Editing a nanobody against a thioredoxin family protein

The target is a thioredoxin family protein from Cryobacterium.

Target sequence: MTRIILLTQASCVSCEQAKIALARLALEFPLEVEEIPLGSETGRALALRHAVAFAPGVLVDGALFSYGRLPEKKLRHQLSQLVKMTGAARIGASE

Starting nanobody, numbered sequentially along the chain: QVQLVESGGGLVQPGRSLRLSCAASGYDISRYLTAWYRQAPGKQRELVASISTDGSTYYADSVKGRFTISRDNGKNTVYLQMNSLKPEDTAVYYCNVATTKYWGQGTQVTVSS

Backbone model:
């Protein structure tokens, strides 16, 4: 299961687009999506730590993936690669 | 650990209404994006509506103006009010509060004369 943190602001079109994209991706991958307001104490700390300049901030398993928007195709590709790597490691010698 | 229980489906005539409920346990829906999905026979599961923690909502074009997603944080429950139901709304409806890799059994909605 992949843990996503979405750092958000009010009146943010790109944040709304990111929420829609994550709801679509949840059909394909087991995701945990926590929303944290950038204005909160936790949100400001995460933004500082990861150098998030603009909402939305997108963290994937604790690492910065993007900010300012969520590139849905890029995230889908990364999530697909994680599934392939886990499957290949488990099975072993298959080519 | 997280559990989601969908309920409120049934057989109804076109033009009638149903209200679906999704009762969550094991986590606090006020912290997570929640969405309703549906899957009609022979089709892929599709996003119907979502509600974020700040109350902002999204609706698929096919249901906009007829369906309303809402939540009650005190009951840890998400709802889908479905008005003006059409035969094309016939599907199994699932909720997902983005913290589980497992889908429940869903609740069947059948709209037929």
């Amino acid at each position: 299961m992949t843990r996503i943190i979405l750092l958000t602001q009010a009146s943010c079109v790109s944040c709304e687009q990111a929420k829609i994209a994550l709801a679509r991706l949840a059909l394909e991958f087991p995701l945990e999506v926590e929303e944290i307001p950038l204005g909160s104490e936790t949100g400001r700390a995460l933004a500082l730590r990861h150098a998030v300049a603009f909402a939305p901030g997108v963290l994937v398993d604790g690492a910065l993936f993007s900010y300012g928007r969520l590139p849905e195709k890029k995230l889908r590709h990364q999530l697909s690669q994680l599934v392939k790597m886990t499957g290949a490691a488990r099975i072993g010698a298959s080519e | 650990q997280v559990q989601l229980v969908e309920s409120g489906g049934g057989l109804v005539q076109p033009g009638r209404s149903l209200r679906l409920s999704c009762a969550a346990s094991g986590y606090d829906i006020s912290r997570y994006l929640t969405a309703w999905y549906r899957q009609a026979p022979g089709k892929q599961r599709e996003l119907v509506a979502s509600i974020s923690t700040d109350g902002s909502t999204y609706y698929a074009d096919s249901v906009k103006g007829r369906f309303t997603i809402s939540r009650d944080n005190g009951k840890n429950t998400v709802y889908l009010q479905m008005n003006s139901l059409k035969p094309e709304d016939t599907a199994v409806y699932y909720c997902n509060v983005a913290t589980t890799k497992y889908w429940g059994q869903g609740t069947q909605v059948t709209v037929s004369s």

All structures and binding effects described here are inferred by computation rather than observed in experiments.

Step 1 makes S56->D in CDR2 and K101->H in CDR3. S56 hydrogen-bonds to the target's E16 and K19, while K101 grazes target P30. If these edits were the only difference from the starting design, would binding remain the same?

Prediction: No, it would decrease, and the nanobody has no reliable placement. Aspartate may bring unwelcome negative charge near target E16, though either edit could be responsible. The starting design remains the current lead.

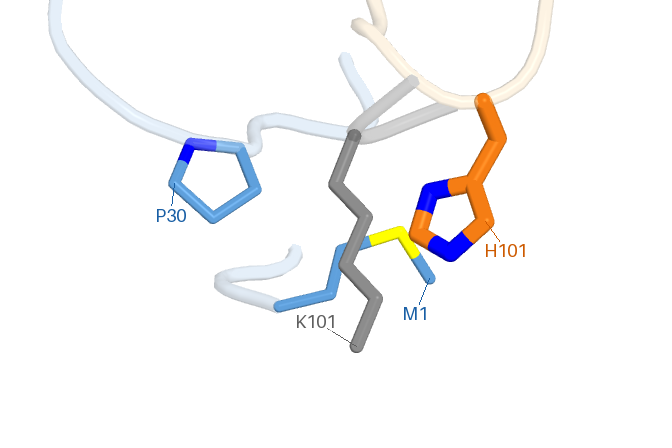
K101->H beside target M1 and P30, with the old side chain in gray, the new one in orange and target residues in blue. Only one of the repeated predictions is pictured each time, with dashes for its possible hydrogen bonds; the text follows the consensus of the predictions, so the two can differ.

Step 2 makes L33->Y in CDR1, where leucine rests against K19 and A23 on a target helix. Is binding impaired by this edit?

Prediction: Yes, it is impaired, and the pose becomes uncertain. Tyrosine is probably too bulky for the space against the helix. Leucine stays.

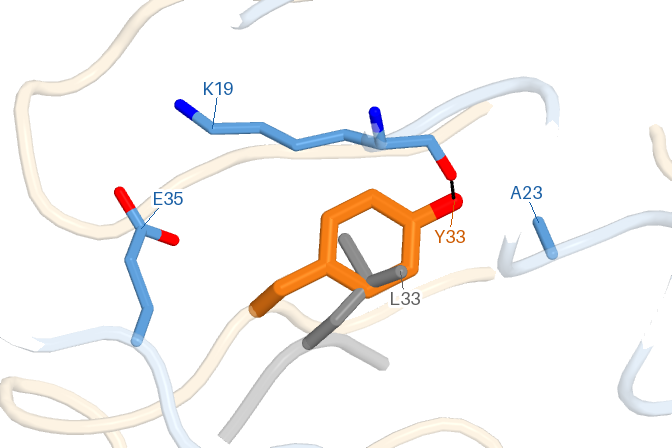
L33->Y with target K19, A23 and E35.

Step 3 pairs R31->T in CDR1 with T99->V in CDR3. R31 forms a salt bridge with target E34, and T99 lightly brushes target M1, L31 and E32. How would the pair change the interaction?

Prediction: It would weaken it, leaving no dependable pose. Threonine cannot form the salt bridge and valine lacks a hydroxyl, but their effects cannot be separated. Neither is kept.

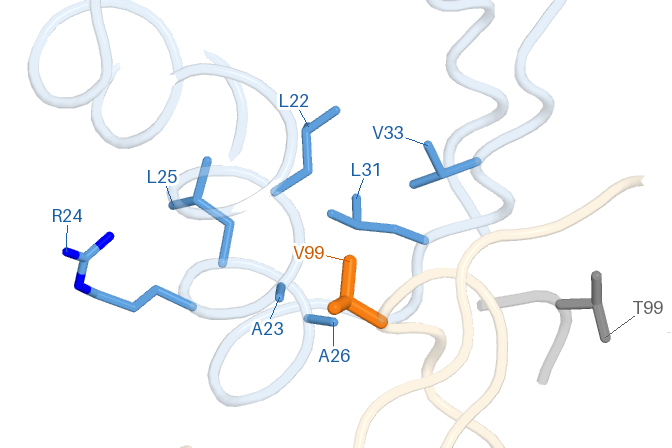
T99->V, laid onto the earlier design's pose, with nearby target residues including A26, L31 and V33.

Step 4 makes D54->I and Y58->R in CDR2. D54 forms a salt bridge with target K19, while lying close to the like-charged target E16. Y58 packs against target I20. With only these changes, would binding stay the same?

Prediction: No, it would fall, and the placement is unclear. Any relief from charge repulsion may be outweighed by losing the salt bridge, the aromatic packing or both. Both edits are dropped.

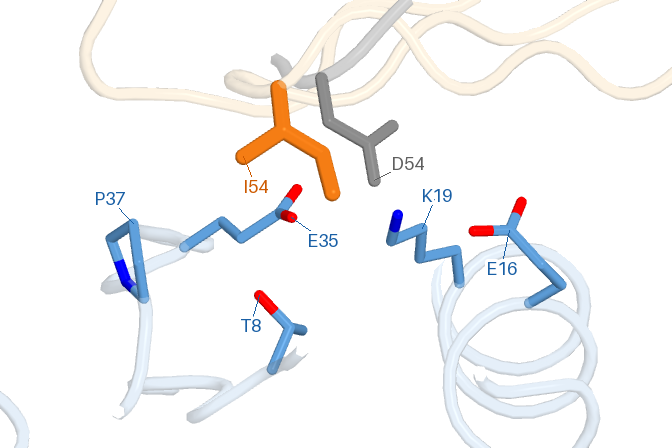
D54->I with target E16, K19 and E35.

Step 5 makes T100->I in CDR3, where threonine only skims target M1 and L31. Does this impair binding?

Prediction: Yes, and no convincing pose emerges. Such faint contacts do not explain the loss. Threonine stays.

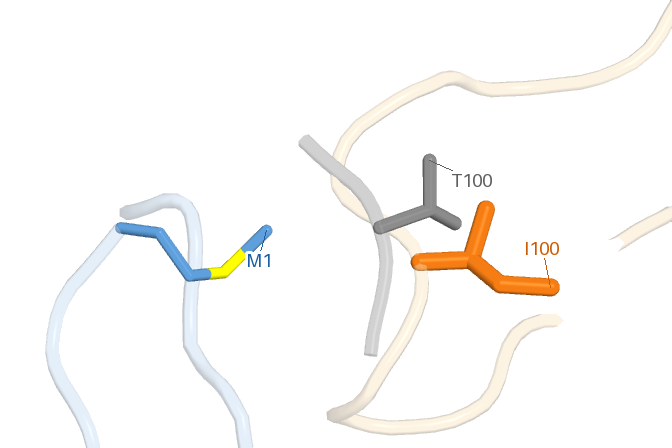
T100->I beside target M1.

Step 6 combines R31->P with T99->S. Again, R31 pairs with target E34, and T99 sits at the fringe of target M1, L31 and E32. What would these edits do to the interaction?

Prediction: They would strengthen it greatly. P31 packs against target E34 and forms a backbone-to-backbone hydrogen bond with target E35. The nanobody's L33 gains a similar bond with target V33, while S99 keeps the same faint contacts. CDR1 seems to settle along the target's strand, although neither edit can be credited alone. This design becomes the current lead.

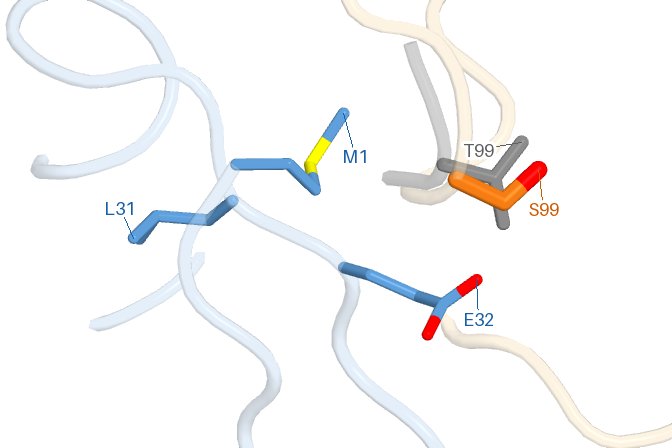
T99->S with target M1, L31 and E32.

Step 7 makes P31->I, replacing the proline that lies against target E34 and bonds through its backbone to target E35. If this were the only difference from the current lead, would binding be unchanged?

Prediction: No, it would drop sharply, with no trustworthy pose. Isoleucine offers neither proline's backbone restraint nor arginine's charge, which may make it a poor partner for this acidic strand. Proline stays.

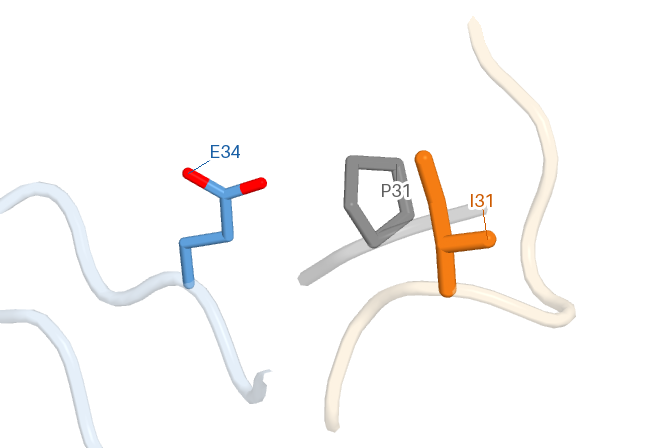
P31->I beside target E34.

Step 8 makes K101->P in CDR3. In the current lead, this lysine packs against target M1. Is binding impaired?

Prediction: Not at all; it is enhanced. P101 touches target M1, P30 and A93, and the nanobody's A98 gains packing against target E32. The compact, nonpolar ring probably suits the methionine and proline beside it, and may also steady CDR3. The edit joins the current lead.

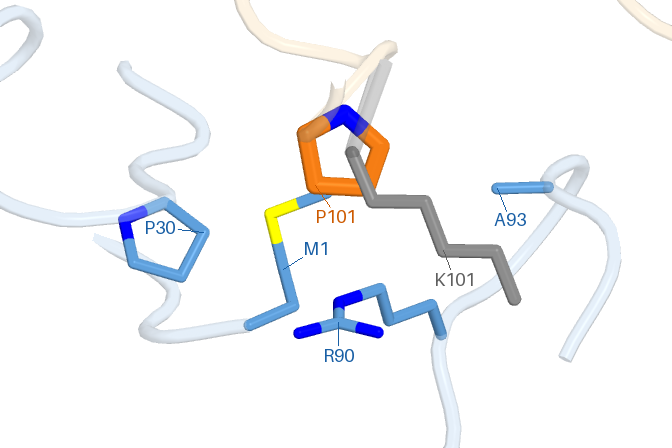
K101->P with target M1, P30, R90 and A93.

Step 9 makes T53->L and S56->R in CDR2. T53 packs against target E35 and hydrogen-bonds to it through both side chain and backbone. S56 bonds to target E16 and K19. How would the interaction respond?

Prediction: It would weaken greatly, and the nanobody finds no clear position. Two small hydroxyl-bearing residues give way to larger ones, which likely disrupts a closely fitted hydrogen-bond network. Neither edit is kept.

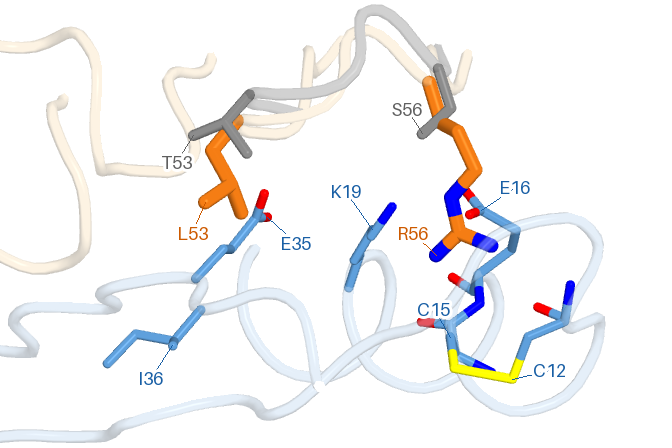
S56->R and T53->L, laid onto the earlier design's pose, with target E16, K19 and E35.

Step 10 tries L33->Y in the current lead, where leucine packs against target K19 and V33 and shares a backbone hydrogen bond with that valine. Would binding remain the same?

Prediction: No, it would decrease greatly, with no credible pose. Tyrosine has now fared poorly in two backgrounds, suggesting limited room between the target's helix and strand. Leucine stays.

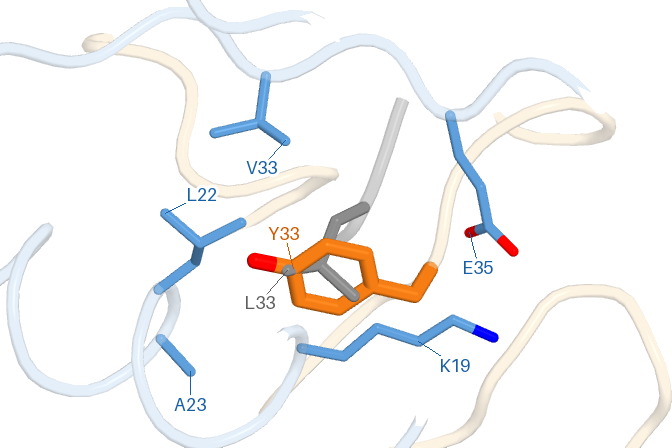
L33->Y with target K19, A23, V33 and E35.

Step 11 combines L33->A with D54->Y. L33 contacts target K19 and V33, while D54 forms its salt bridge with that same lysine, near target E16. Is binding impaired by the pair?

Prediction: Yes, severely, and the pose is unresolved. Alanine may leave a gap and tyrosine cannot supply the negative charge, so target K19 could lose two partners at once. The edits are discarded, their separate costs unknown.

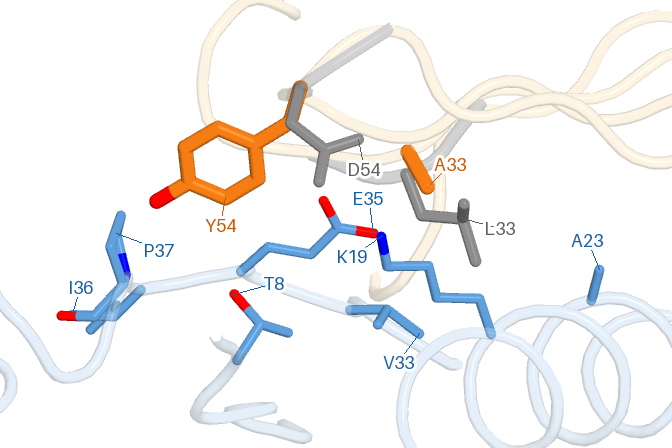
L33->A and D54->Y, laid onto the earlier design's pose, with target K19, A23, V33 and E35.

Step 12 makes Y32->V in CDR1, where the ring lies against E32 and E34 on the target's strand. How would this change the interaction?

Prediction: It would weaken it. V32 touches target V33 and E34 but no longer reaches target E32. A small branched side chain probably covers the strand less well than a broad ring. Tyrosine stays.

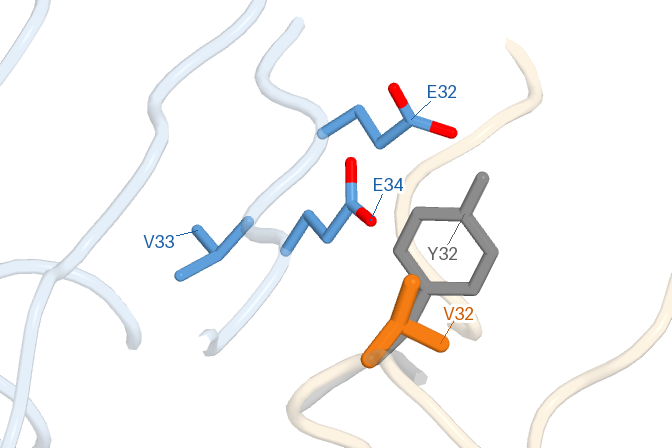
Y32->V with target E32, V33 and E34.

Step 13 makes Y32->N and A98->T. Y32 packs against target E32 and E34, and A98 in CDR3 also touches target E32. If only these residues changed, would binding hold steady?

Prediction: No, it would fall steeply, leaving the placement in doubt. Asparagine gives up the ring, and threonine may crowd a close approach to the strand. Either could matter, and neither is kept.

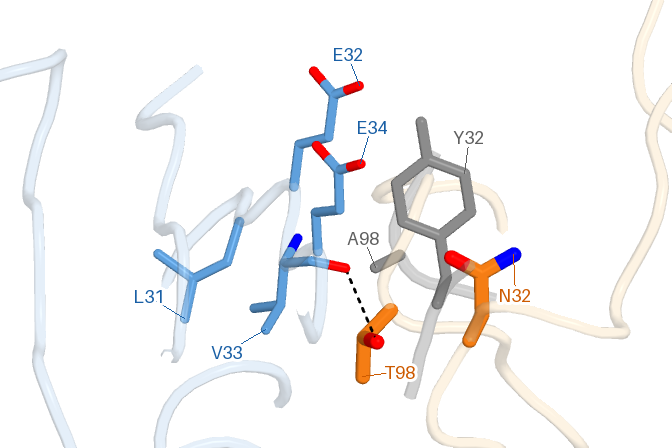
A98->T and Y32->N with target L31, E32, V33 and E34.

Step 14 pairs P31->R with Y32->N. P31 has a backbone hydrogen bond with target E35, and Y32 covers target E32 and E34. Do these edits impair binding?

Prediction: Yes, greatly, and no reliable pose is found. Arginine has paired with target E34 before, so suspicion falls on the lost ring, although this step alone cannot settle that. The current lead stands.

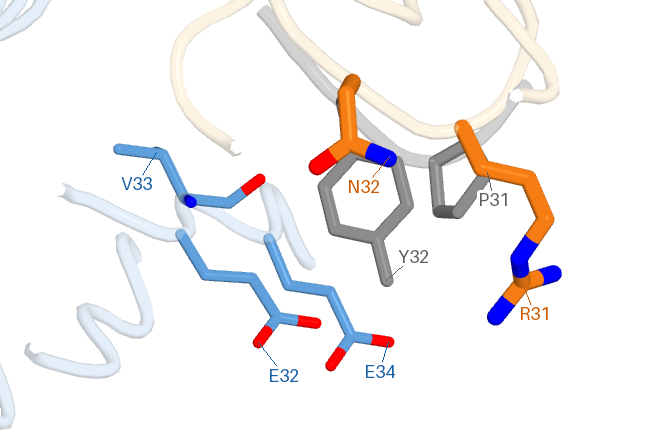
P31->R and Y32->N with target E32, V33 and E34.

Step 15 makes Y32->H and Y58->F. Y32 rests on target E32 and E34, while Y58 packs against target I20 and now also hydrogen-bonds to target R24. How would the edits affect the interaction?

Prediction: They would weaken it. H32 touches target E32, V33 and E34 and hydrogen-bonds to the valine's backbone. F58 still meets target I20 but, lacking a hydroxyl, loses the bond to target R24. That loss or the smaller, more polar ring at position 32 may outweigh the new contacts. Both tyrosines stay.

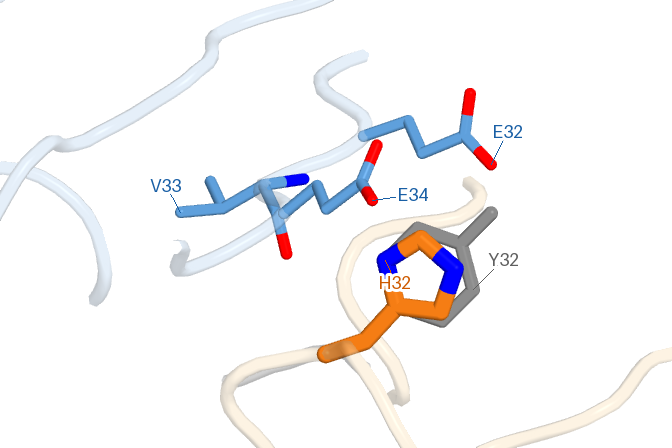
Y32->H with target E32, V33 and E34.

Step 16 makes P31->Y, at the residue whose backbone bonds to target E35. With this single difference, would binding remain the same?

Prediction: No, it would decrease greatly, and the pose is uncertain. Like isoleucine, tyrosine may fall short because it neither restrains the loop nor complements target E34 in charge. Proline stays.

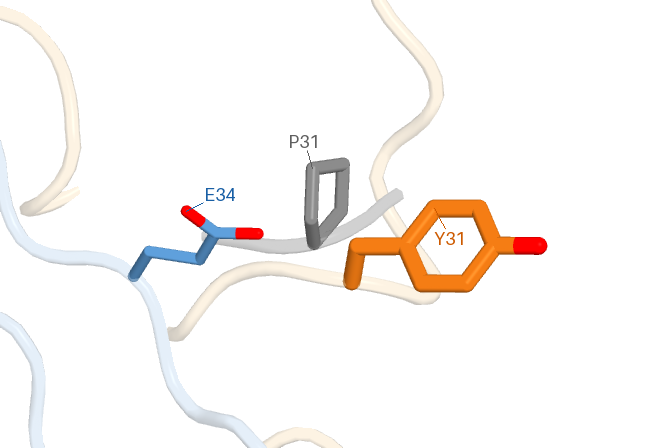
P31->Y beside target E34.

Step 17 combines P31->R with Y32->F. P31 supplies the backbone bond to target E35, and Y32 lies against target E32 and E34. Is binding impaired?

Prediction: No, it is enhanced. R31 trades the backbone bond for a salt bridge with target E34, and F32 packs against that same glutamate. This variant differs from that of step 14 only in having phenylalanine rather than asparagine, which suggests that the ring matters beside R31. Whether phenylalanine itself beats tyrosine is not isolated. Both edits are kept.

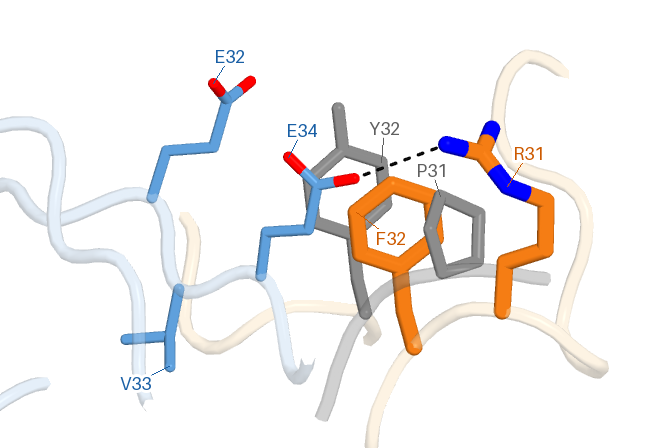
Y32->F and P31->R with target E32, V33 and E34.

The design from step 17 is the best overall, with a confidently modelled interface and much better predicted binding than the start. Because position 31 returns to arginine, its net edits are Y32->F, T99->S and K101->P.

Final sequence: QVQLVESGGGLVQPGRSLRLSCAASGYDISRFLTAWYRQAPGKQRELVASISTDGSTYYADSVKGRFTISRDNGKNTVYLQMNSLKPEDTAVYYCNVASTPYWGQGTQVTVSS

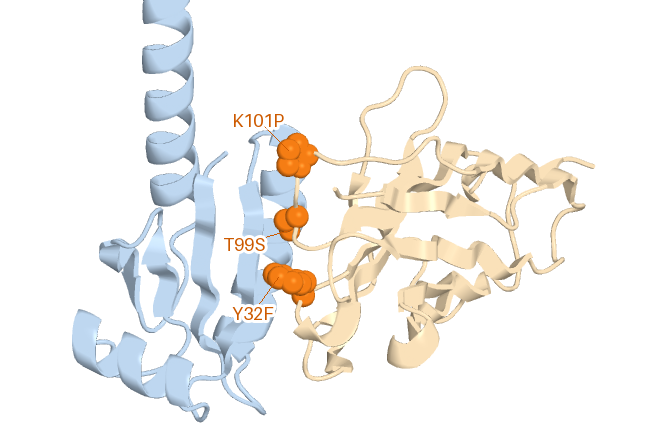
The final complex, with the target in pale blue, the nanobody in pale orange and side chains that differ from the start as orange spheres.

Along the target's acidic strand, the predictions favor arginine or proline at nanobody position 31 and a six-membered aromatic ring at 32. In the final model, the nanobody's Y27 bonds to target E32, its A98 pairs backbones with target V33, and its S99 and T100 pack against the strand. Nearby, proline at 101 suits target M1 and P30.

Around target K19, the predictions favor a mid-sized hydrophobic residue, leucine, at 33 and the short polar set of S52, T53, D54 and S56, which also engages target E16 and E35. Y58 offers a ring to target I20 and a hydroxyl to target R24. The framework residues Y37, R45, L47 and W103 cover target A23 and L27, though no step tests them.

The predictions argue against isoleucine or tyrosine at 31, valine or asparagine at 32, tyrosine at 33 and isoleucine at 100. They also discourage replacing the short polar CDR2 residues, although those changes are tested only alongside other edits.